Client: A methionine on a helix of SecB, the bacterial protein-export chaperone, sits beside the edge of a strand. How does my 66-residue minibinder meet that site?

The target sequence is MADQDNPVFQIQRVYLKDLSLEQPNSPAILLEQEQPNLDIQLGVEATPVGEGFFEVAVTATVQTKIKDKTMFLVEAKQAAIFEIRNVPEDQMGQIMGVVCPQIVYPYLRGNVADVINRAGFPPVHLGEINFQGMYEQQQAQAAGAAAPVTTQ

The starting binder is QRRPSPDALFAYEFRIIMVPYTEDQETLEAGIALLREALKDKERPPVVLRGSNISPDDQGYWVLIV

Computed backbone of the complex, before any changes:
């Protein structure tokens, strides 16, 4: 009876769900010597996949451009299945929106760097992400009409 | 552009724009245009970071998180 009520948090499976690469302006753009700008979209999704089981995925879309021409476009979606049981409902957003993405992100970061390097470019190592800060920012935007966000 | 799956319990996203420091006028103008586009219709100040470990020569980037 007591063991039924204990919190459970386990990583069941880690997998690369989507990966794509485009180089629409190669080979000519490979001769350019200017530093590119980078436009990186990151997304977090949590989806139920069974009672107590959730898929948490982090997607990175990395587009680099020299001036207005795309050098490469990479999309990678890294996912994991988590077993999460016997935790208070008001903690589930924090677990799925911060804790789980923090675990998944290093795998995503590695996969993004590897595919960029295989594409013939210096690898782009995505930096550390403050998932707690990003989660809080999104929660504050959703609640902005109701109440102001309290900061420390 | 990216939308959560219909079954998602929870989703959020953010964007990181990195623009190199440069003396090349055309490259600078393209980077400024990208930053202006990313800030369009934003009512909250974005997080701005200096520096990046993407360039090995430590020239750095303007980093905008929105």
């Amino acid at each position: 009876m007591a063991d039924q009520d204990n919190p459970v948090f386990q990583i069941q499976r880690v997998y690369l769900k989507d990966l794509s690469l485009e180089q629409p302006n190669s080979p000519a753009i490979l001769l350019e010597q200017e530093q590119p700008n980078l436009d990186i979209q990151l997304g977090v999704e949590a989806t139920p996949v069974g009672e107590g089981f959730f898929e948490v995925a982090v997607t990175a879309t990395v587009q680099t451009k020299i001036k207005d021409k795309t050098m490469f476009l990479v999309e990678a979606k890294q996912a994991a299945i988590f077993e999460i049981r016997n935790v208070p409902e008001d903690q589930m957003g924090q677990i799925m929106g911060v804790v789980c993405p923090q675990i998944v992100y290093p795998y995503l970061r590695g996969n993004v760097a590897d595919v960029i390097n295989r594409a013939g470019f210096p690898p782009v190592h995505l930096g550390e992400i403050n998932f707690q800060g990003m989660y809080e920012q999104q929660q504050a935007q959703a609640a902005g009409a109701a109440a102001p966000v309290t900061t420390q | 552009q990216r939308r959560p799956s219909p079954d998602a319990l929870f989703a959020y996203e953010f964007r990181i724009i990195m623009v190199p420091y440069t003396e090349d006028q055309e490259t600078l103008e393209a980077g400024i245009a990208l930053l202006r586009e990313a800030l369009k219709d934003k009512e909250r100040p974005p997080v701005v970071l200096r520096g990046s470990n993407i360039s090995p020569d430590d020239q750095g980037y303007w980093v905008l998180i929105v």

Consultant: All structures and binding outcomes here are computed estimates, and none has been measured. The binder's first strand pairs with the backbone of target L38, I40, L42, V44 and A46, while binder Y12, F14 and I65 touch that methionine, M134. This design is our initial baseline, the best so far.

Client: Binder L49, in a loop, and P56, in the second strand, have no lasting target contact. Would you expect L49D+P56R to loosen the hold?

Consultant: No, it is predicted to tighten it. Neither new residue engages SecB, but binder I16 and M18 gain contact with target I40, and M18 with target V124, while binder R44 and I54 lose contacts. The benefit may be indirect, and neither edit can be credited alone. Both enter the baseline.

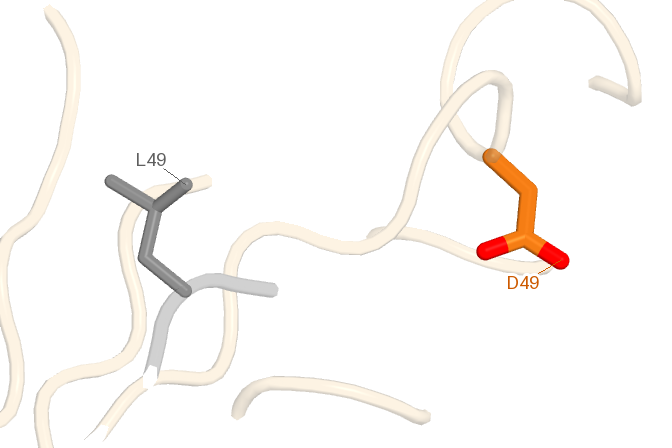
Binder L49D, with the old side chain gray and the new one orange; target residues, blue in close-ups, are too distant to appear. Each close-up shows one of several predicted models, with close polar atoms joined by dashes; a bond that most other predictions lack is treated as absent in the text.

Client: Binder loop residue Q59 rests against target H125 and hydrogen-bonds to its backbone. Should I worry about Q59E?

Consultant: Yes, binding is predicted to worsen. Glutamate lets go of H125, and binder F14 and I16 lose some packing. Glutamine's amide can donate a hydrogen bond to a backbone carbonyl, which a carboxylate cannot, and that probably matters here. Q59 stays.

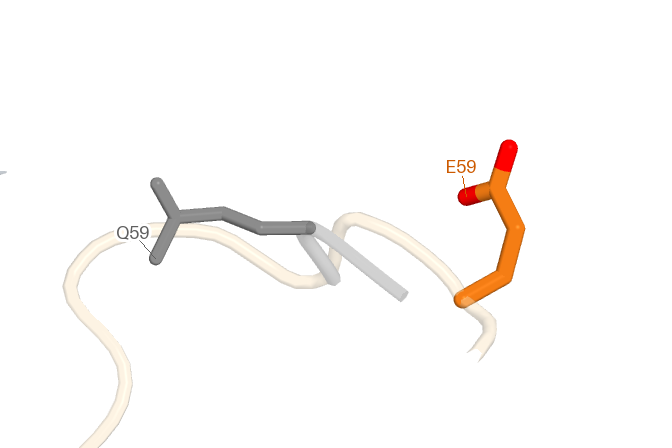
Binder Q59E, with no target residue near enough to draw.

Client: Binder I17, in the first strand, lies against target D39, while loop residue R44 now has no regular partner. Is I17Y+R44N beneficial, detrimental or neutral?

Consultant: Strongly detrimental, by prediction. Y17 loses D39, N44 only grazes target Q141, and binder F14 loses its backbone hydrogen bond to target Q41. The larger ring may disturb the strand, though this pair cannot separate the edits. Neither is kept.

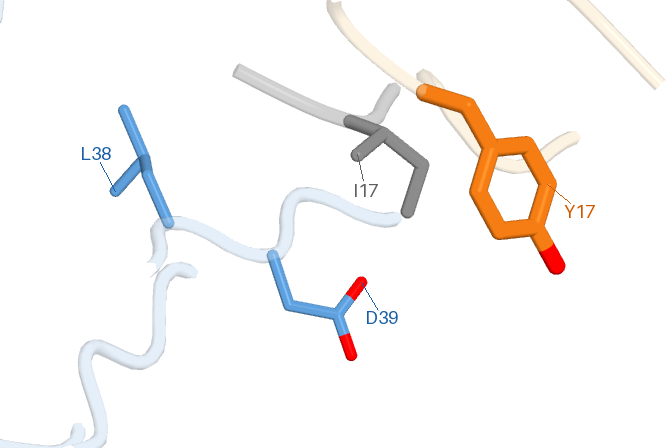
Binder I17Y beside target L38 and D39.

Client: Binder P20, toward the end of that strand, nestles against target Q35, P36 and N37. What happens to binding with P20R?

Consultant: Predicted binding falls sharply. Arginine keeps Q35 and makes a backbone hydrogen bond to N37, but loses P36, and binder M18 parts from target I40 and V124. Proline's compact, rigid ring probably helps seat this end of the strand. The baseline stands.

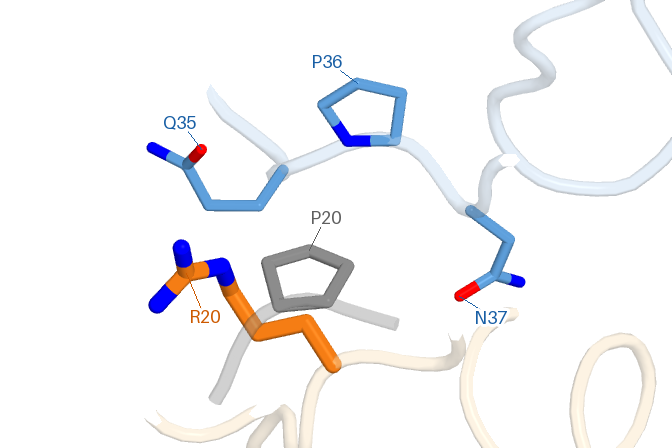
Binder P20R with target Q35, P36 and N37.

Client: Would I17Y alone, replacing the isoleucine that touches target D39, weaken the grip?

Consultant: Yes, the modelled grip is far weaker. Tyrosine finds no stable partner, the binder shifts, and binder L9 and F10 lose packing against target M96 and A46, respectively. This edit is thus enough to do the harm, perhaps because a β-branched isoleucine supports the strand better than a bulky ring. I17 stays.

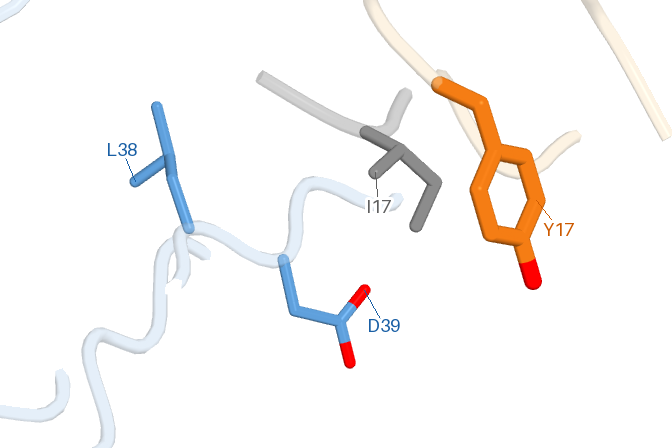
Binder I17Y as a single edit, with target L38 and D39.

Client: Binder loop residue D24 touches target E34, putting two negative charges together. I'm worried D24A might wreck binding. Should I be?

Consultant: Yes, binding is predicted to be much worse. The binder cannot be placed reliably, so there are no contacts to explain why. Removing an apparent repulsion is evidently not sufficient, and the edit is dropped.

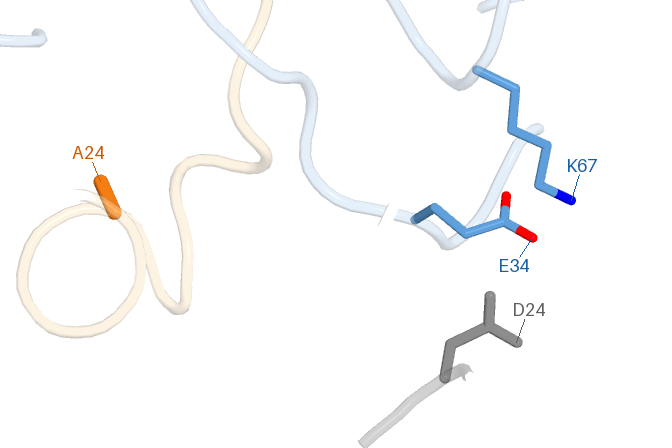
Binder D24A laid onto the earlier pose, with target E34 and K67.

Client: Binder F14 sits among target L42, I129, F131 and M134, while G31, in the helix, just brushes target N37. Which label fits F14E+G31N: beneficial, detrimental or neutral?

Consultant: Detrimental, by a large predicted margin. No trustworthy arrangement of the complex emerges. Burying a carboxylate in that hydrophobic pocket is the likelier cause, although G31N may contribute. Neither carries forward.

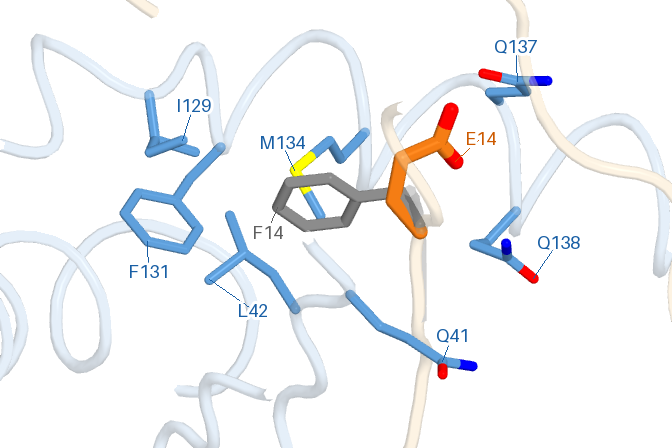
Binder F14E with target Q41, L42, I129, F131, M134, Q137 and Q138.

Client: Binder K42, in a loop, only skims target Q137. Suppose I introduce K42E. What happens?

Consultant: Computed binding stays about where it is. Glutamate has no persistent target contact, and the lysine apparently contributes too little in this baseline for a charge reversal to matter. K42 remains.

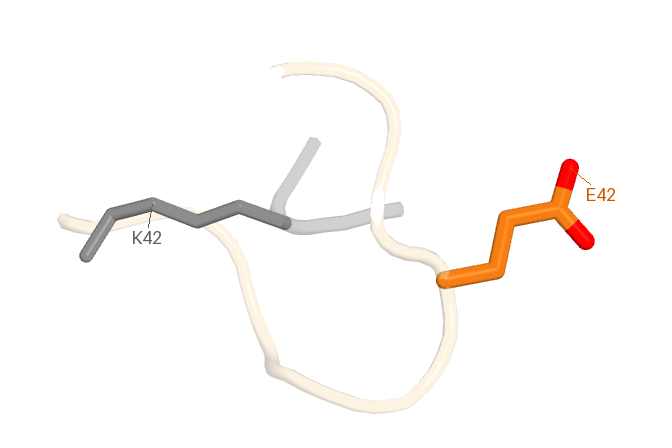
Binder K42E, with no target residue within drawing range.

Client: Binder L34, in the helix, lightly touches target N37 and D39. Would you expect L34R to loosen the hold?

Consultant: Yes, the predicted hold loosens. Arginine forms no salt bridge with D39, nor any other lasting contact. Hydrogen bonds appear elsewhere, but binder E26 stops packing against target K67. The helix may sit differently, though these mixed changes give no clear explanation. The baseline is unchanged.

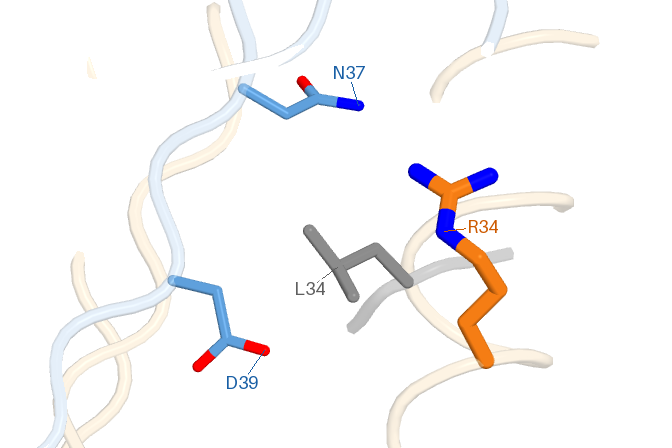
Binder L34R near target N37 and D39.

Client: Binder strand residue E13 touches and hydrogen-bonds to target Q41, and loop residue E26 forms a salt bridge with target K67. Is E13W+E26L cause for concern?

Consultant: Yes, expected binding is far poorer, and the binder's position becomes uncertain. Both edits replace polar partners with hydrophobic side chains, and tryptophan adds considerable bulk. Either could be responsible, and both are discarded.

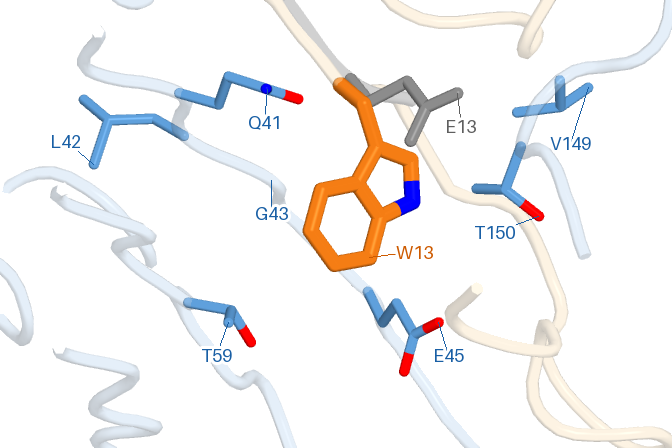
Binder E13W with target residues including Q41, G43, E45 and T59.

Client: Binder F14 fills its hydrophobic pocket, and helix residue A30 grazes target N37 and K67. Would you call F14M+A30H beneficial, detrimental or neutral?

Consultant: Detrimental, in the prediction. M14 keeps the backbone pairing and still touches target L42, I129 and M134, but loses F131 and the bond to Q41. H30 meets target K67 and D68, while binder I16 loses packing. Methionine may fill the pocket less fully than a flat ring, though its effect is not isolated. Neither edit stays.

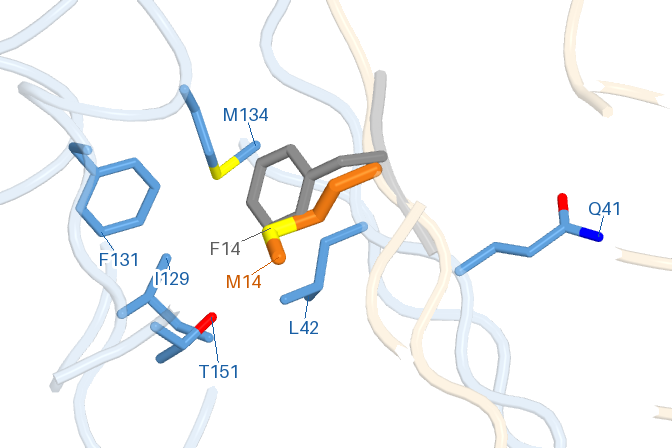
Binder F14M with target residues including L42, I129, F131 and M134.

Client: Binder D24 still sits against the like charge of target E34. What does D24G do to binding?

Consultant: Predicted binding increases. Glycine makes no lasting target contact, the repulsion is gone, and binder K42 gains a salt bridge with target D39, albeit near the positive target K65. Since alanine also removes the charge yet fares badly, glycine probably permits a loop shape that alanine resists. D24G joins L49D+P56R in the baseline.

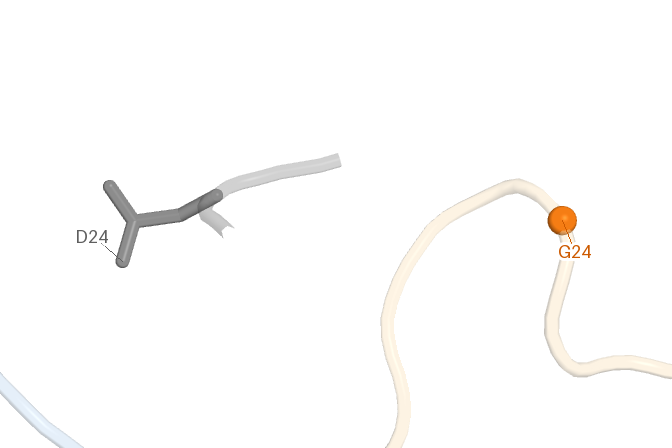
Binder D24G, with no target residue close enough to show.

Client: Binder E13 hydrogen-bonds to target Q41, and K42 now pairs with target D39. Would E13K+K42R slacken the hold?

Consultant: No, the modelled hold is essentially unchanged. K13 lies against Q41 without the hydrogen bond, binder F14 also loses its bond to Q41, and R42 preserves the salt bridge. Long, charged side chains seem to be adequate substitutes here, but the baseline stays as it is.

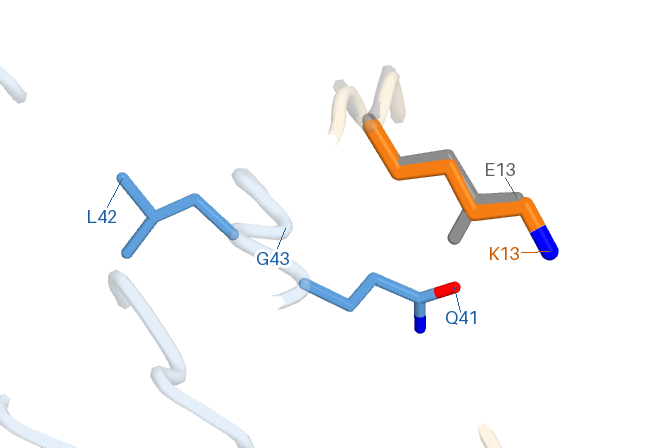
Binder E13K with target Q41, L42 and G43.

Client: Along the strand from E13 and its bond to target Q41, binder M18 touches target L38, I40 and V124. Should E13N+M18T worry me?

Consultant: Yes, binding is predicted to drop steeply. N13 loses Q41 and only brushes target L42 and G43. T18 keeps its backbone pairing and packing with L38 but no longer reaches I40 or V124. Both replacements may be too short, and their shares of the loss are unknown. Neither is retained.

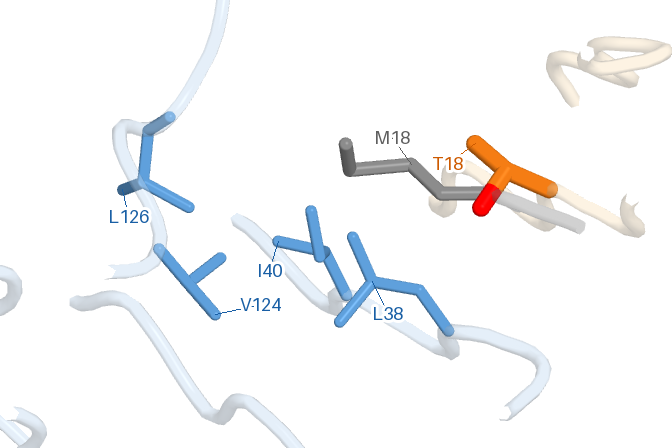
Binder M18T with target L38, I40, V124 and L126.

Client: Binder R15 forms a salt bridge with target D39, on the same strand face where E13 meets target Q41. Choose a label for E13L+R15G: beneficial, detrimental or neutral.

Consultant: Severely detrimental, as computed. The binder has no dependable placement. Both polar side chains are removed, and glycine tends to destabilize a strand, so lost contacts and a looser backbone are each plausible causes. The baseline holds.

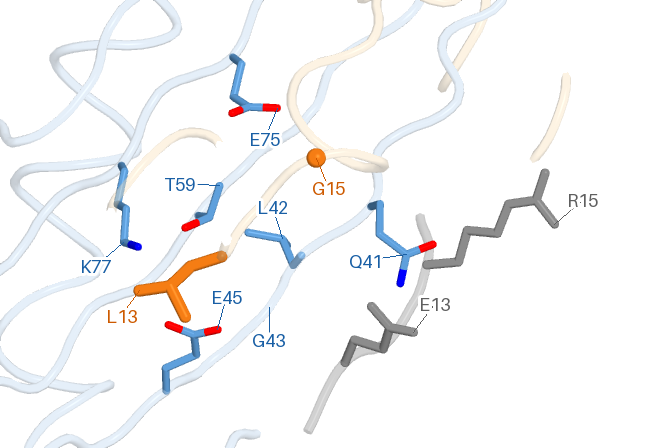
Binder E13L+R15G laid onto the earlier pose, with target residues including Q41, E45, T59 and E75.

Client: Early in that strand, binder L9 touches target P48, F54 and M96. Binder Y12 contacts target V44, G97, M134, Y135 and Q138, and hydrogen-bonds to the G97 backbone. What if I introduce L9Y+Y12I?

Consultant: Expected binding decreases. Backbone pairing survives at both positions. Y9 trades P48 for target M92 and a hydrogen bond to target E89, while I12 loses G97 and Y135. Isoleucine lacks tyrosine's reach and hydroxyl, which may explain the decline, though L9Y could share the blame. Both are left out.

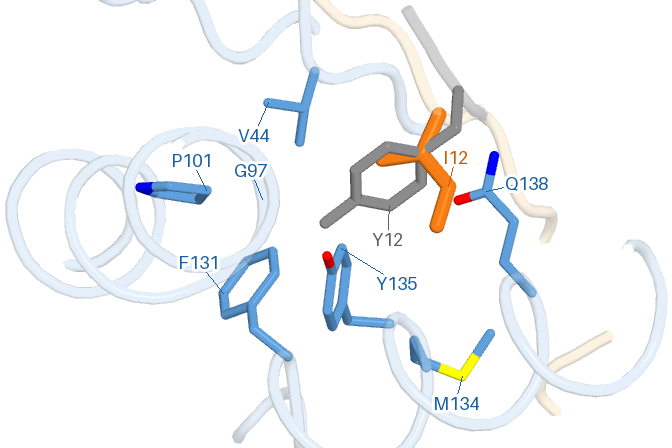
Binder Y12I with target V44, G97, P101, F131, M134, Y135 and Q138.

Client: Binder R44 has no consistent target contact from its loop. Would R44N alone loosen the hold?

Consultant: No, the predicted hold is about the same. Asparagine also stays clear of SecB. Although the baseline now includes D24G, this supports I17Y as the harmful half of the earlier pair. R44 is kept.

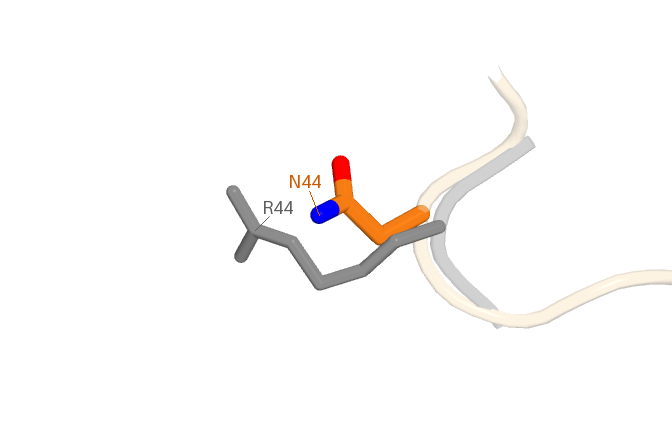
Binder R44N, with no target residue near enough to appear.

Client: Binder A30, in the helix, has no regular target partner in this baseline. Should I fear for binding with A30D?

Consultant: No, it seems to leave predicted binding alone. Aspartate finds no partner either, so its charge probably stays exposed to solvent. The edit is not carried forward.

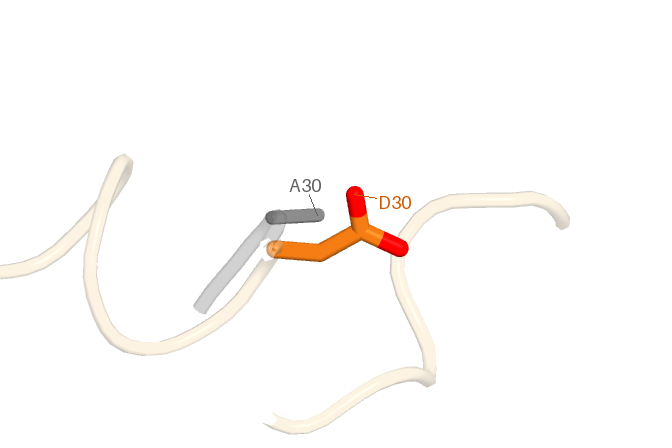
Binder A30D, with the target too distant to draw.

Client: Which design is best overall?

Consultant: The one carrying D24G+L49D+P56R, which has a confidently modelled interface and is predicted to bind far better than the start.

Its sequence is QRRPSPDALFAYEFRIIMVPYTEGQETLEAGIALLREALKDKERPPVVDRGSNISRDDQGYWVLIV

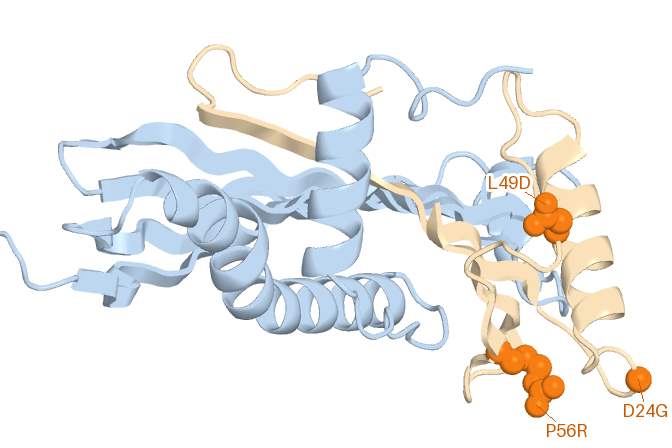
The whole final complex, with the target pale blue, the binder pale orange and the side chains that differ from the start as orange spheres.

Client: What does SecB want from a binder, then?

Consultant: The predictions favor a strand paired along target L38 to A46, with hydrophobic side chains reaching the neighboring surface. On the binder, that means leucine at 9, aromatic rings at 10, 12 and 14, including tyrosine's hydroxyl at 12, isoleucine at 16 and a long nonpolar chain at 18. Those preferences rest on contacts and paired edits. Single edits support keeping I17, P20, L34 and Q59.

They also favor a long polar side chain at binder position 13 beside target Q41, and positive charges at 15 and 42 near target D39. The gains come from outside the paired strand, through glycine at 24 and L49D+P56R together. Avoid charge in the pocket around binder position 14, a bulky ring at 17, alanine at 24, and shortening the strand's contacting side chains.